Side-chain replacements in a minibinder against a serine/threonine protein kinase

The starting design was a 76-residue minibinder that sat with its beta strands, an adjoining loop and part of its second helix against the target, a non-specific serine/threonine protein kinase. All structures described here were predicted, and every outcome was inferred from them without any measurement.

Target sequence: MLGKLKDMFGSMKPSGASQSGGATRRSRVNLQRRFTLVALTGQGSMSRVHRAVDNQTGRVVCLKIQIPEKNEAAAARSAKTTRPPEGEISSQVIHPHVVKTFDYGQSTKGEHFLSMEFIEGVSLRYVRESHSANLGEKLELLAQAAEGLAAVHAHGFIHHDIGPQNFLVDRDQRVKLIDFGLAVPNTPLFNRPGNRTGTLQYMAPELIRREATDERLDIFSFGALAFELLTDRLPYDAGHNNSMAMLLQRINTDPLDPAVANPRLPSELTDLMRKLIARRKADRWPSMANLAEAFRSITVGAAV

Starting binder sequence: MDFRVNAIRFKSGKLHVAVEVPEEDAEEALEKLRKRYGKEKVRVLDSRGGNKIFQLYVDSDDPDEIIEEVKKLLES

Binder residues A18, L45 and I53, each from a different strand, gathered around Y126 on a target helix. In a binder loop, F10 nestled among target V127, S132, A133, E137, L141 and Q173, while the neighbouring backbone hydrogen bonded to E137 and Q173. Along the binder's first strand, R4 met target T41, N6 bonded to the backbone of target G121, and I8 lay against target V122 and V169. On its second helix, D64 formed a salt bridge with target R171, and K71 stood near the similarly charged target R51.

Round 1 tried L45T in the binder's third strand, and the modelled interaction got weaker. Leucine had rested against target Y126, whereas with threonine the binder could not be placed reliably. The shorter, more polar side chain probably covered the aromatic ring less well. The starting sequence remained the working design.

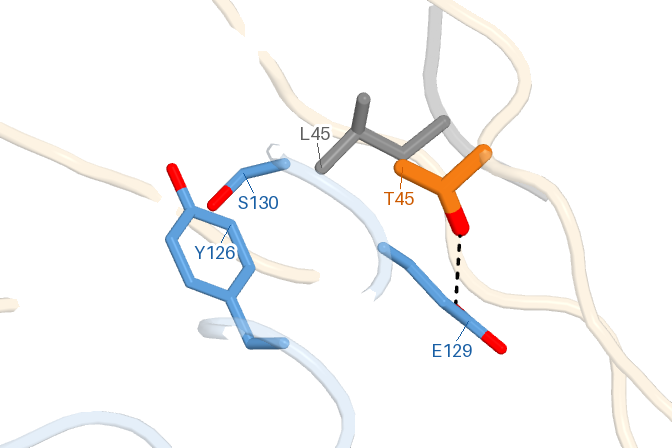
L45T beside target Y126, E129 and S130, with the old side chain in gray, the new one in orange and target residues in blue. Here and below, any dashes link polar atoms that lie close in one sampled model; only those that persist from model to model count as bonds in the text.

In round 2, the loop replacement R48L left the predicted interaction about the same. Arginine had only grazed target R125 and Q201, and leucine settled against R125. Trading a positive charge for a nonpolar contact beside an arginine might seem helpful, but it brought no clear benefit and was not kept.

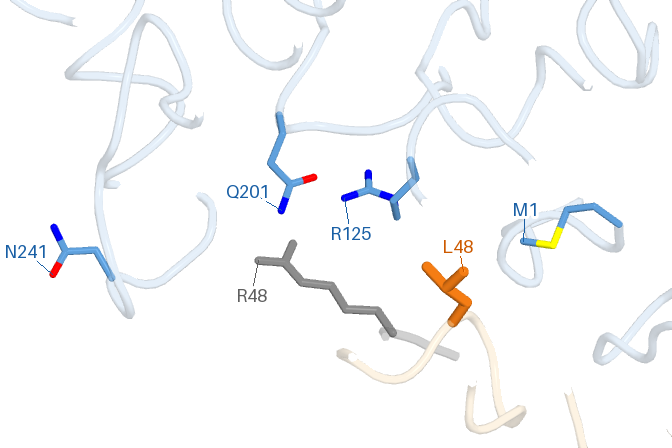
R48L with target M1, R125, Q201 and N241.

D64Q, in round 3, weakened the modelled interaction and was discarded. The aspartate on the binder's second helix had paired with target R171, and the variant had no dependable binding position. Glutamine can form hydrogen bonds but is neutral, which suggests that the negative charge mattered.

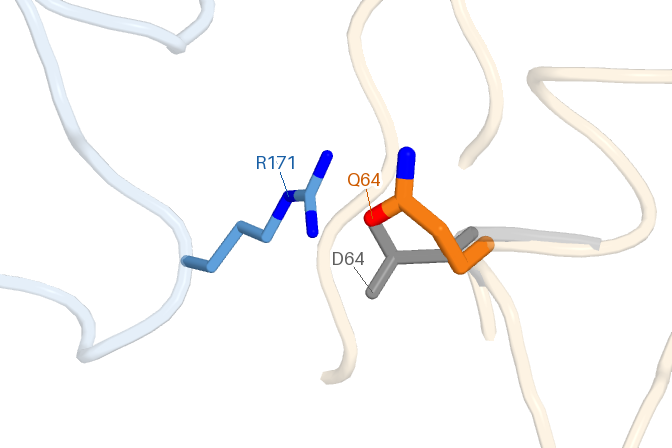
D64Q near target R171, with the variant laid onto the earlier design's pose.

Round 4 combined K11P/I53V, and the modelled interaction became much stronger. Binder K11 had bonded through its backbone to target E137, while proline only brushed E137 and Q173. In the fourth strand, the smaller valine preserved the contact with target Y126. Binder Q55 now reached that ring too, and binder I8 left target V169. Proline may have stiffened the loop carrying F10, or valine may have allowed a closer fit around the tyrosine, but neither was tested alone. Both entered the working design.

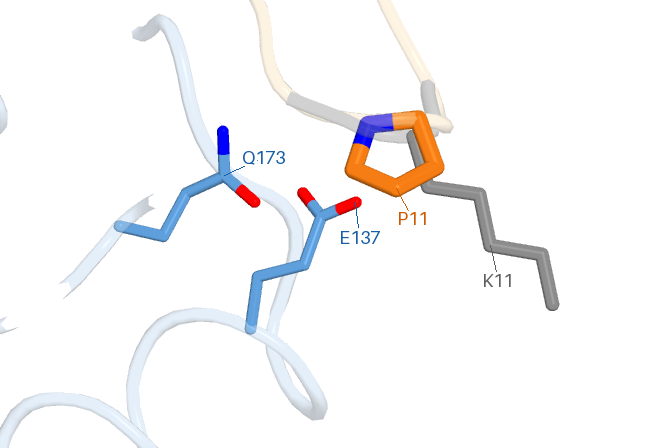
K11P with target E137 and Q173.

With R9I/V17I/Q55N in round 5, the predicted interaction strengthened. Binder position 9 kept its backbone hydrogen bond to target Q173. In the second strand, V17 had scarcely reached target Y126, but the backbones of I17 and its neighbour A18 now bonded to it. In the fourth, Q55 had touched target Y126 and S130 and bonded to the S130 backbone; the shorter asparagine both touched and bonded to Y126. Binder I8 also met this tyrosine and binder P63 met target R171, although binder R43 lost a bond to the backbone of target E129.

A tyrosine offers both a ring to cover and polar atoms to satisfy, so its fuller engagement plausibly explained the gain. The three replacements were carried forward together, their separate shares unknown.

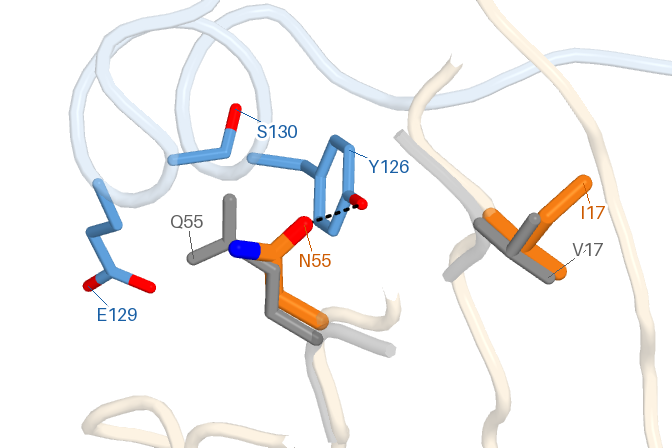
Q55N and V17I with target Y126, E129 and S130.

Round 6 introduced F10W/G49A/P63L and gave a much weaker modelled interaction. Tryptophan retained the target neighbours of phenylalanine and added hydrogen bonding to target S132. Binder loop position 49 still had no lasting contact, and L63 touched target R171 as proline had. Elsewhere, binder I8 shifted from target V122 and Y126 to V169 and Q173, binder I17 lost its bond to Y126, and binder P11 settled against target E137. The larger ring may have levered the strands out of their fit, though the other replacements could have contributed. None was retained.

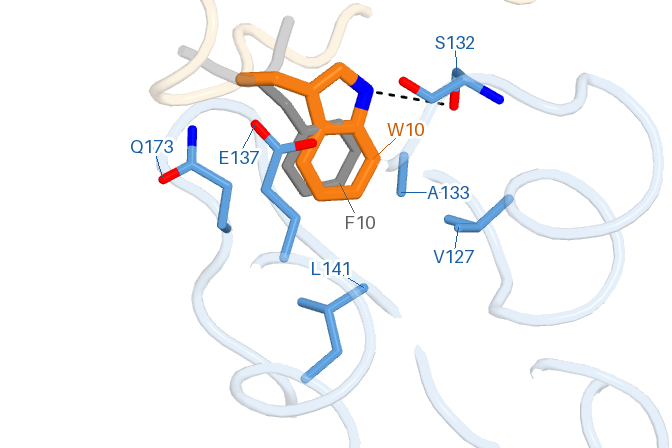
F10W among target V127, S132, A133, E137, L141 and Q173.

In round 7, A18Q made the predicted interaction far weaker. This alanine in the binder's second strand had lain against target Y126 and bonded to it through the backbone. With glutamine, no trustworthy arrangement of the complex emerged. A long polar side chain probably could not fit where a methyl group had allowed close approach, and alanine stayed.

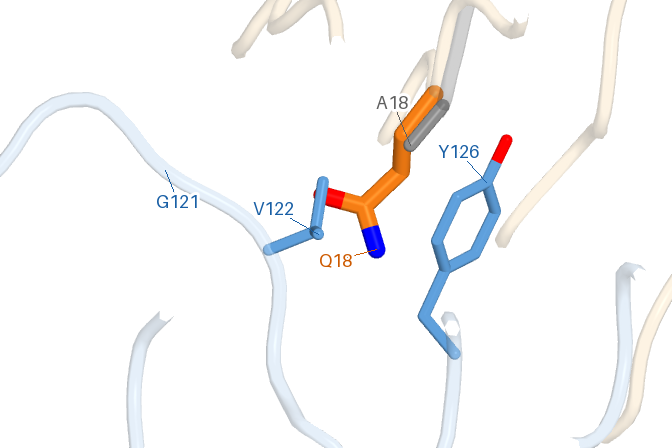
A18Q with target G121, V122 and Y126.

Round 8 tested Y57Q in the binder's fourth strand, and the modelled interaction grew stronger. Neither residue made a persistent contact with the target. Binder R43 regained its bond to the backbone of target E129, and binder D46 no longer sat close to that glutamate's like charge. The benefit may therefore have been indirect, but the contacts did not show how it arose. Y57Q joined the working design.

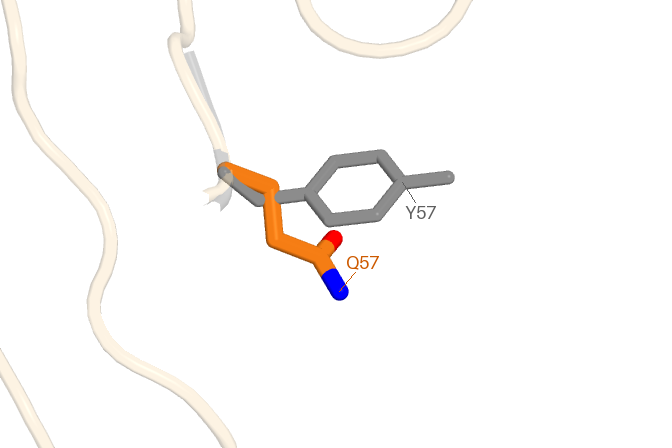
Y57Q, with no target residue close enough to be drawn.

A7K/I8V/I67T followed in round 9, weakening the modelled interaction sharply. In the binder's first strand, A7 had been at the fringe of target R171, and lysine put a positive charge beside it. Binder V8 still touched target V122 and Y126, while T67 in the second helix lost isoleucine's faint contact with R171. The bond from binder I17 to Y126 disappeared, and binder D46 again approached target E129. Repulsion at R171 was a plausible cause, though inseparable from the effects of the smaller side chains. The set was dropped.

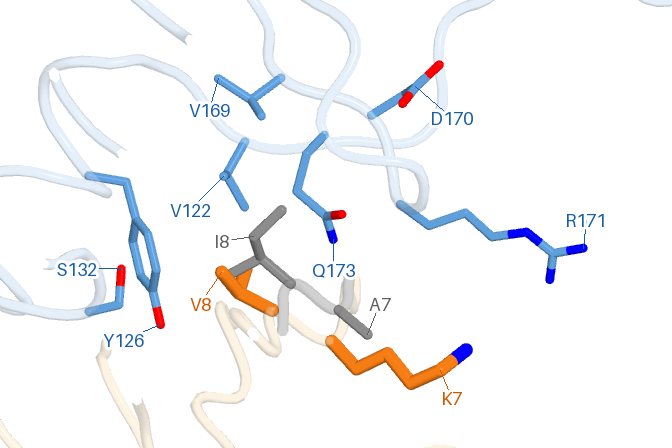
I8V and A7K with target residues including V122, Y126, V169 and R171.

After E31R/V70A in round 10, the predicted interaction was essentially unchanged. These positions, in the binder's first and second helices, had no sustained contact with the target before or after, which probably explained why even a charge reversal was tolerated. The working design stayed as it was.

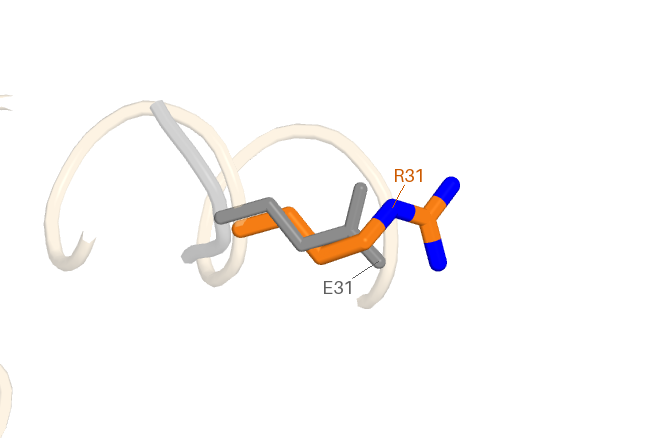
E31R, with no target residue near enough to appear.

Round 11 brought S12H/I17F and a weaker modelled interaction. In the binder loop, serine had touched target N134 and bonded to target E137 through both backbone and side chain. Histidine kept that bonding but leaned on A133 and E137 in place of N134. Binder F17 preserved the backbone bond to target Y126, and binder D2 gained a contact with target L40. Added bulk may have strained the fit, but the contacts offered no clear explanation. Neither replacement was adopted.

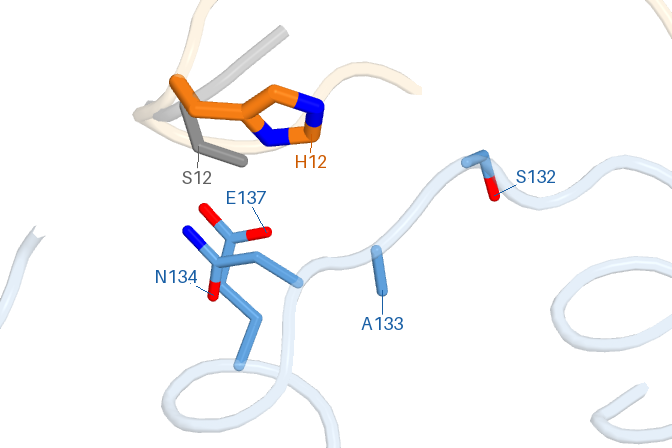
S12H with target S132, A133, N134 and E137.

In round 12, A18Q/P63A greatly weakened the predicted interaction and was set aside. Binder A18 had engaged target Y126 and binder P63 had rested on target R171, but the variant's placement was uncertain. Because A18Q alone had done similar harm, it was probably sufficient here, leaving the effect of P63A unknown.

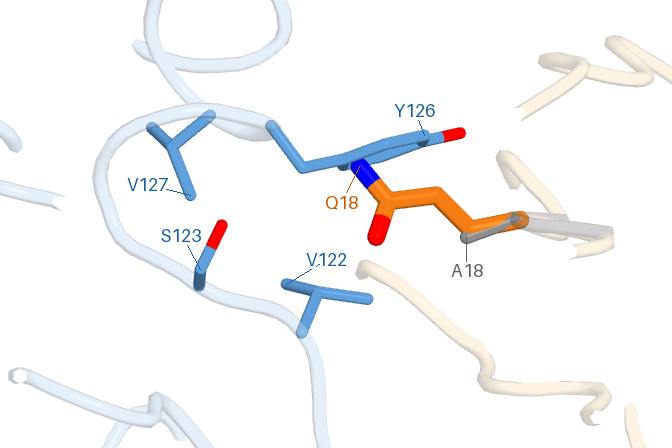
A18Q near target V122, S123, Y126 and V127, with the variant superimposed on the earlier design's pose.

I67M made little difference to the modelled interaction in round 13. On the binder's second helix, methionine skimmed target R171 just as isoleucine had, consistent with a peripheral site that accepted either nonpolar side chain. Binder D46 moved near target E129 without evident cost. The replacement was not carried forward.

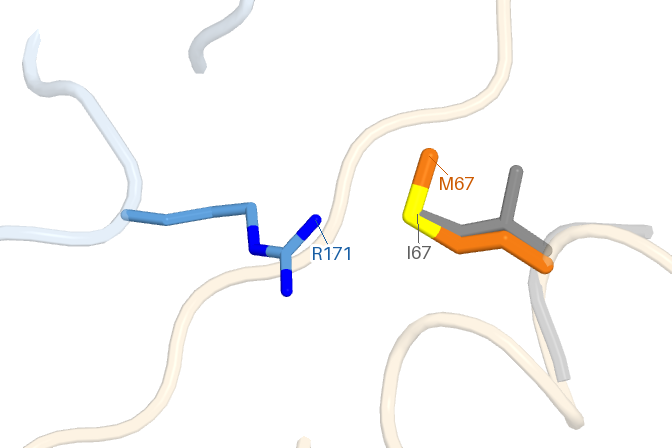
I67M beside target R171.

Round 14 tried I8V/R43K/S47V, and the predicted interaction got weaker. Binder V8 kept its contacts with target V122 and Y126, but K43 in the third strand lost arginine's bond to the backbone of target E129. Binder loop position 47, previously free, now touched target R125. Binder D46 made a backbone bond to E129 while bringing their negative charges close, and binder H16 lost contact with Y126. Reduced cover of the tyrosine and the missing arginine bond may have outweighed the additions. I8V had now appeared in two weaker variants, though never alone, and the working design was left unaltered.

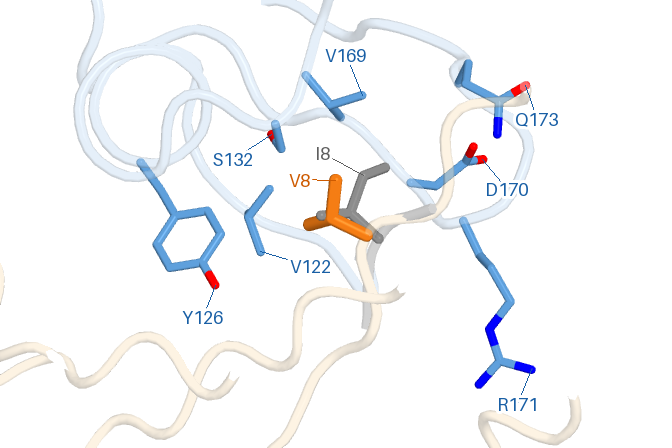
I8V with target residues including V122, Y126, V169 and Q173.

With D25N in round 15, the modelled interaction held roughly level. Neither side chain at this position in the binder's first helix engaged the target consistently. Binder D46 again lay near target E129, suggesting that this proximity alone mattered little. The replacement was not kept.

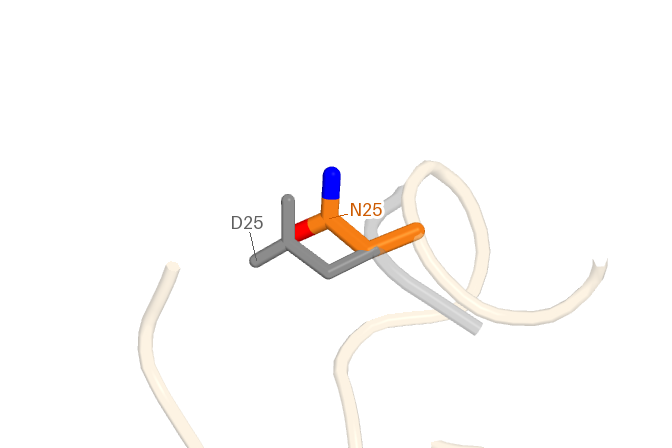
D25N, with no target residue within drawing range.

The best design overall was the working design from round 8, carrying R9I/K11P/V17I/I53V/Q55N/Y57Q. Its modelled interaction was much stronger than that of the start, and its interface was predicted with confidence.

Final binder sequence: MDFRVNAIIFPSGKLHIAVEVPEEDAEEALEKLRKRYGKEKVRVLDSRGGNKVFNLQVDSDDPDEIIEEVKKLLES

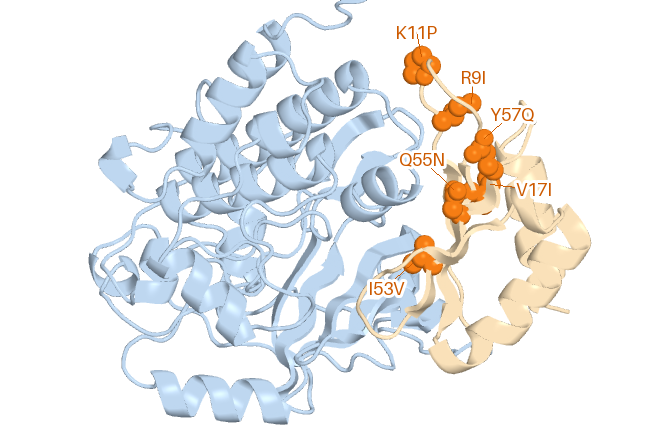
The whole final complex, with the target in pale blue, the binder in pale orange and side chains that differ from the start as orange spheres.

The predictions favored a binder that closely surrounded target Y126. That meant a small alanine at binder position 18, aliphatic side chains at I8, L45 and V53, further cover from H16, and hydrogen bonds from N55 and the backbone at 17 and 18. Beside this patch, they favored phenylalanine at binder position 10 against target V127 and L141, in a loop whose I9 backbone bonded to target Q173 and whose S12 bonded to target E137. Around the edge, the preferred design had acidic D64 facing target R171, R43 reaching the backbone of target E129, and R4 and N6 meeting target T41 and G121. Binder Q57 helped without steady contact, whereas I9, P11, I17, V53 and N55 were supported only in combination.

The clearest things to avoid in the binder were a long polar residue at 18, a short polar one at 45 and loss of the charge at 64. Combined replacements also cautioned, less directly, against a positive charge at 7, extra bulk at 10, 12 or 17, and shorter side chains at 8 or 43. New contacts alone did not ensure a stronger predicted interaction, and the favored designs all preserved the fit around target Y126.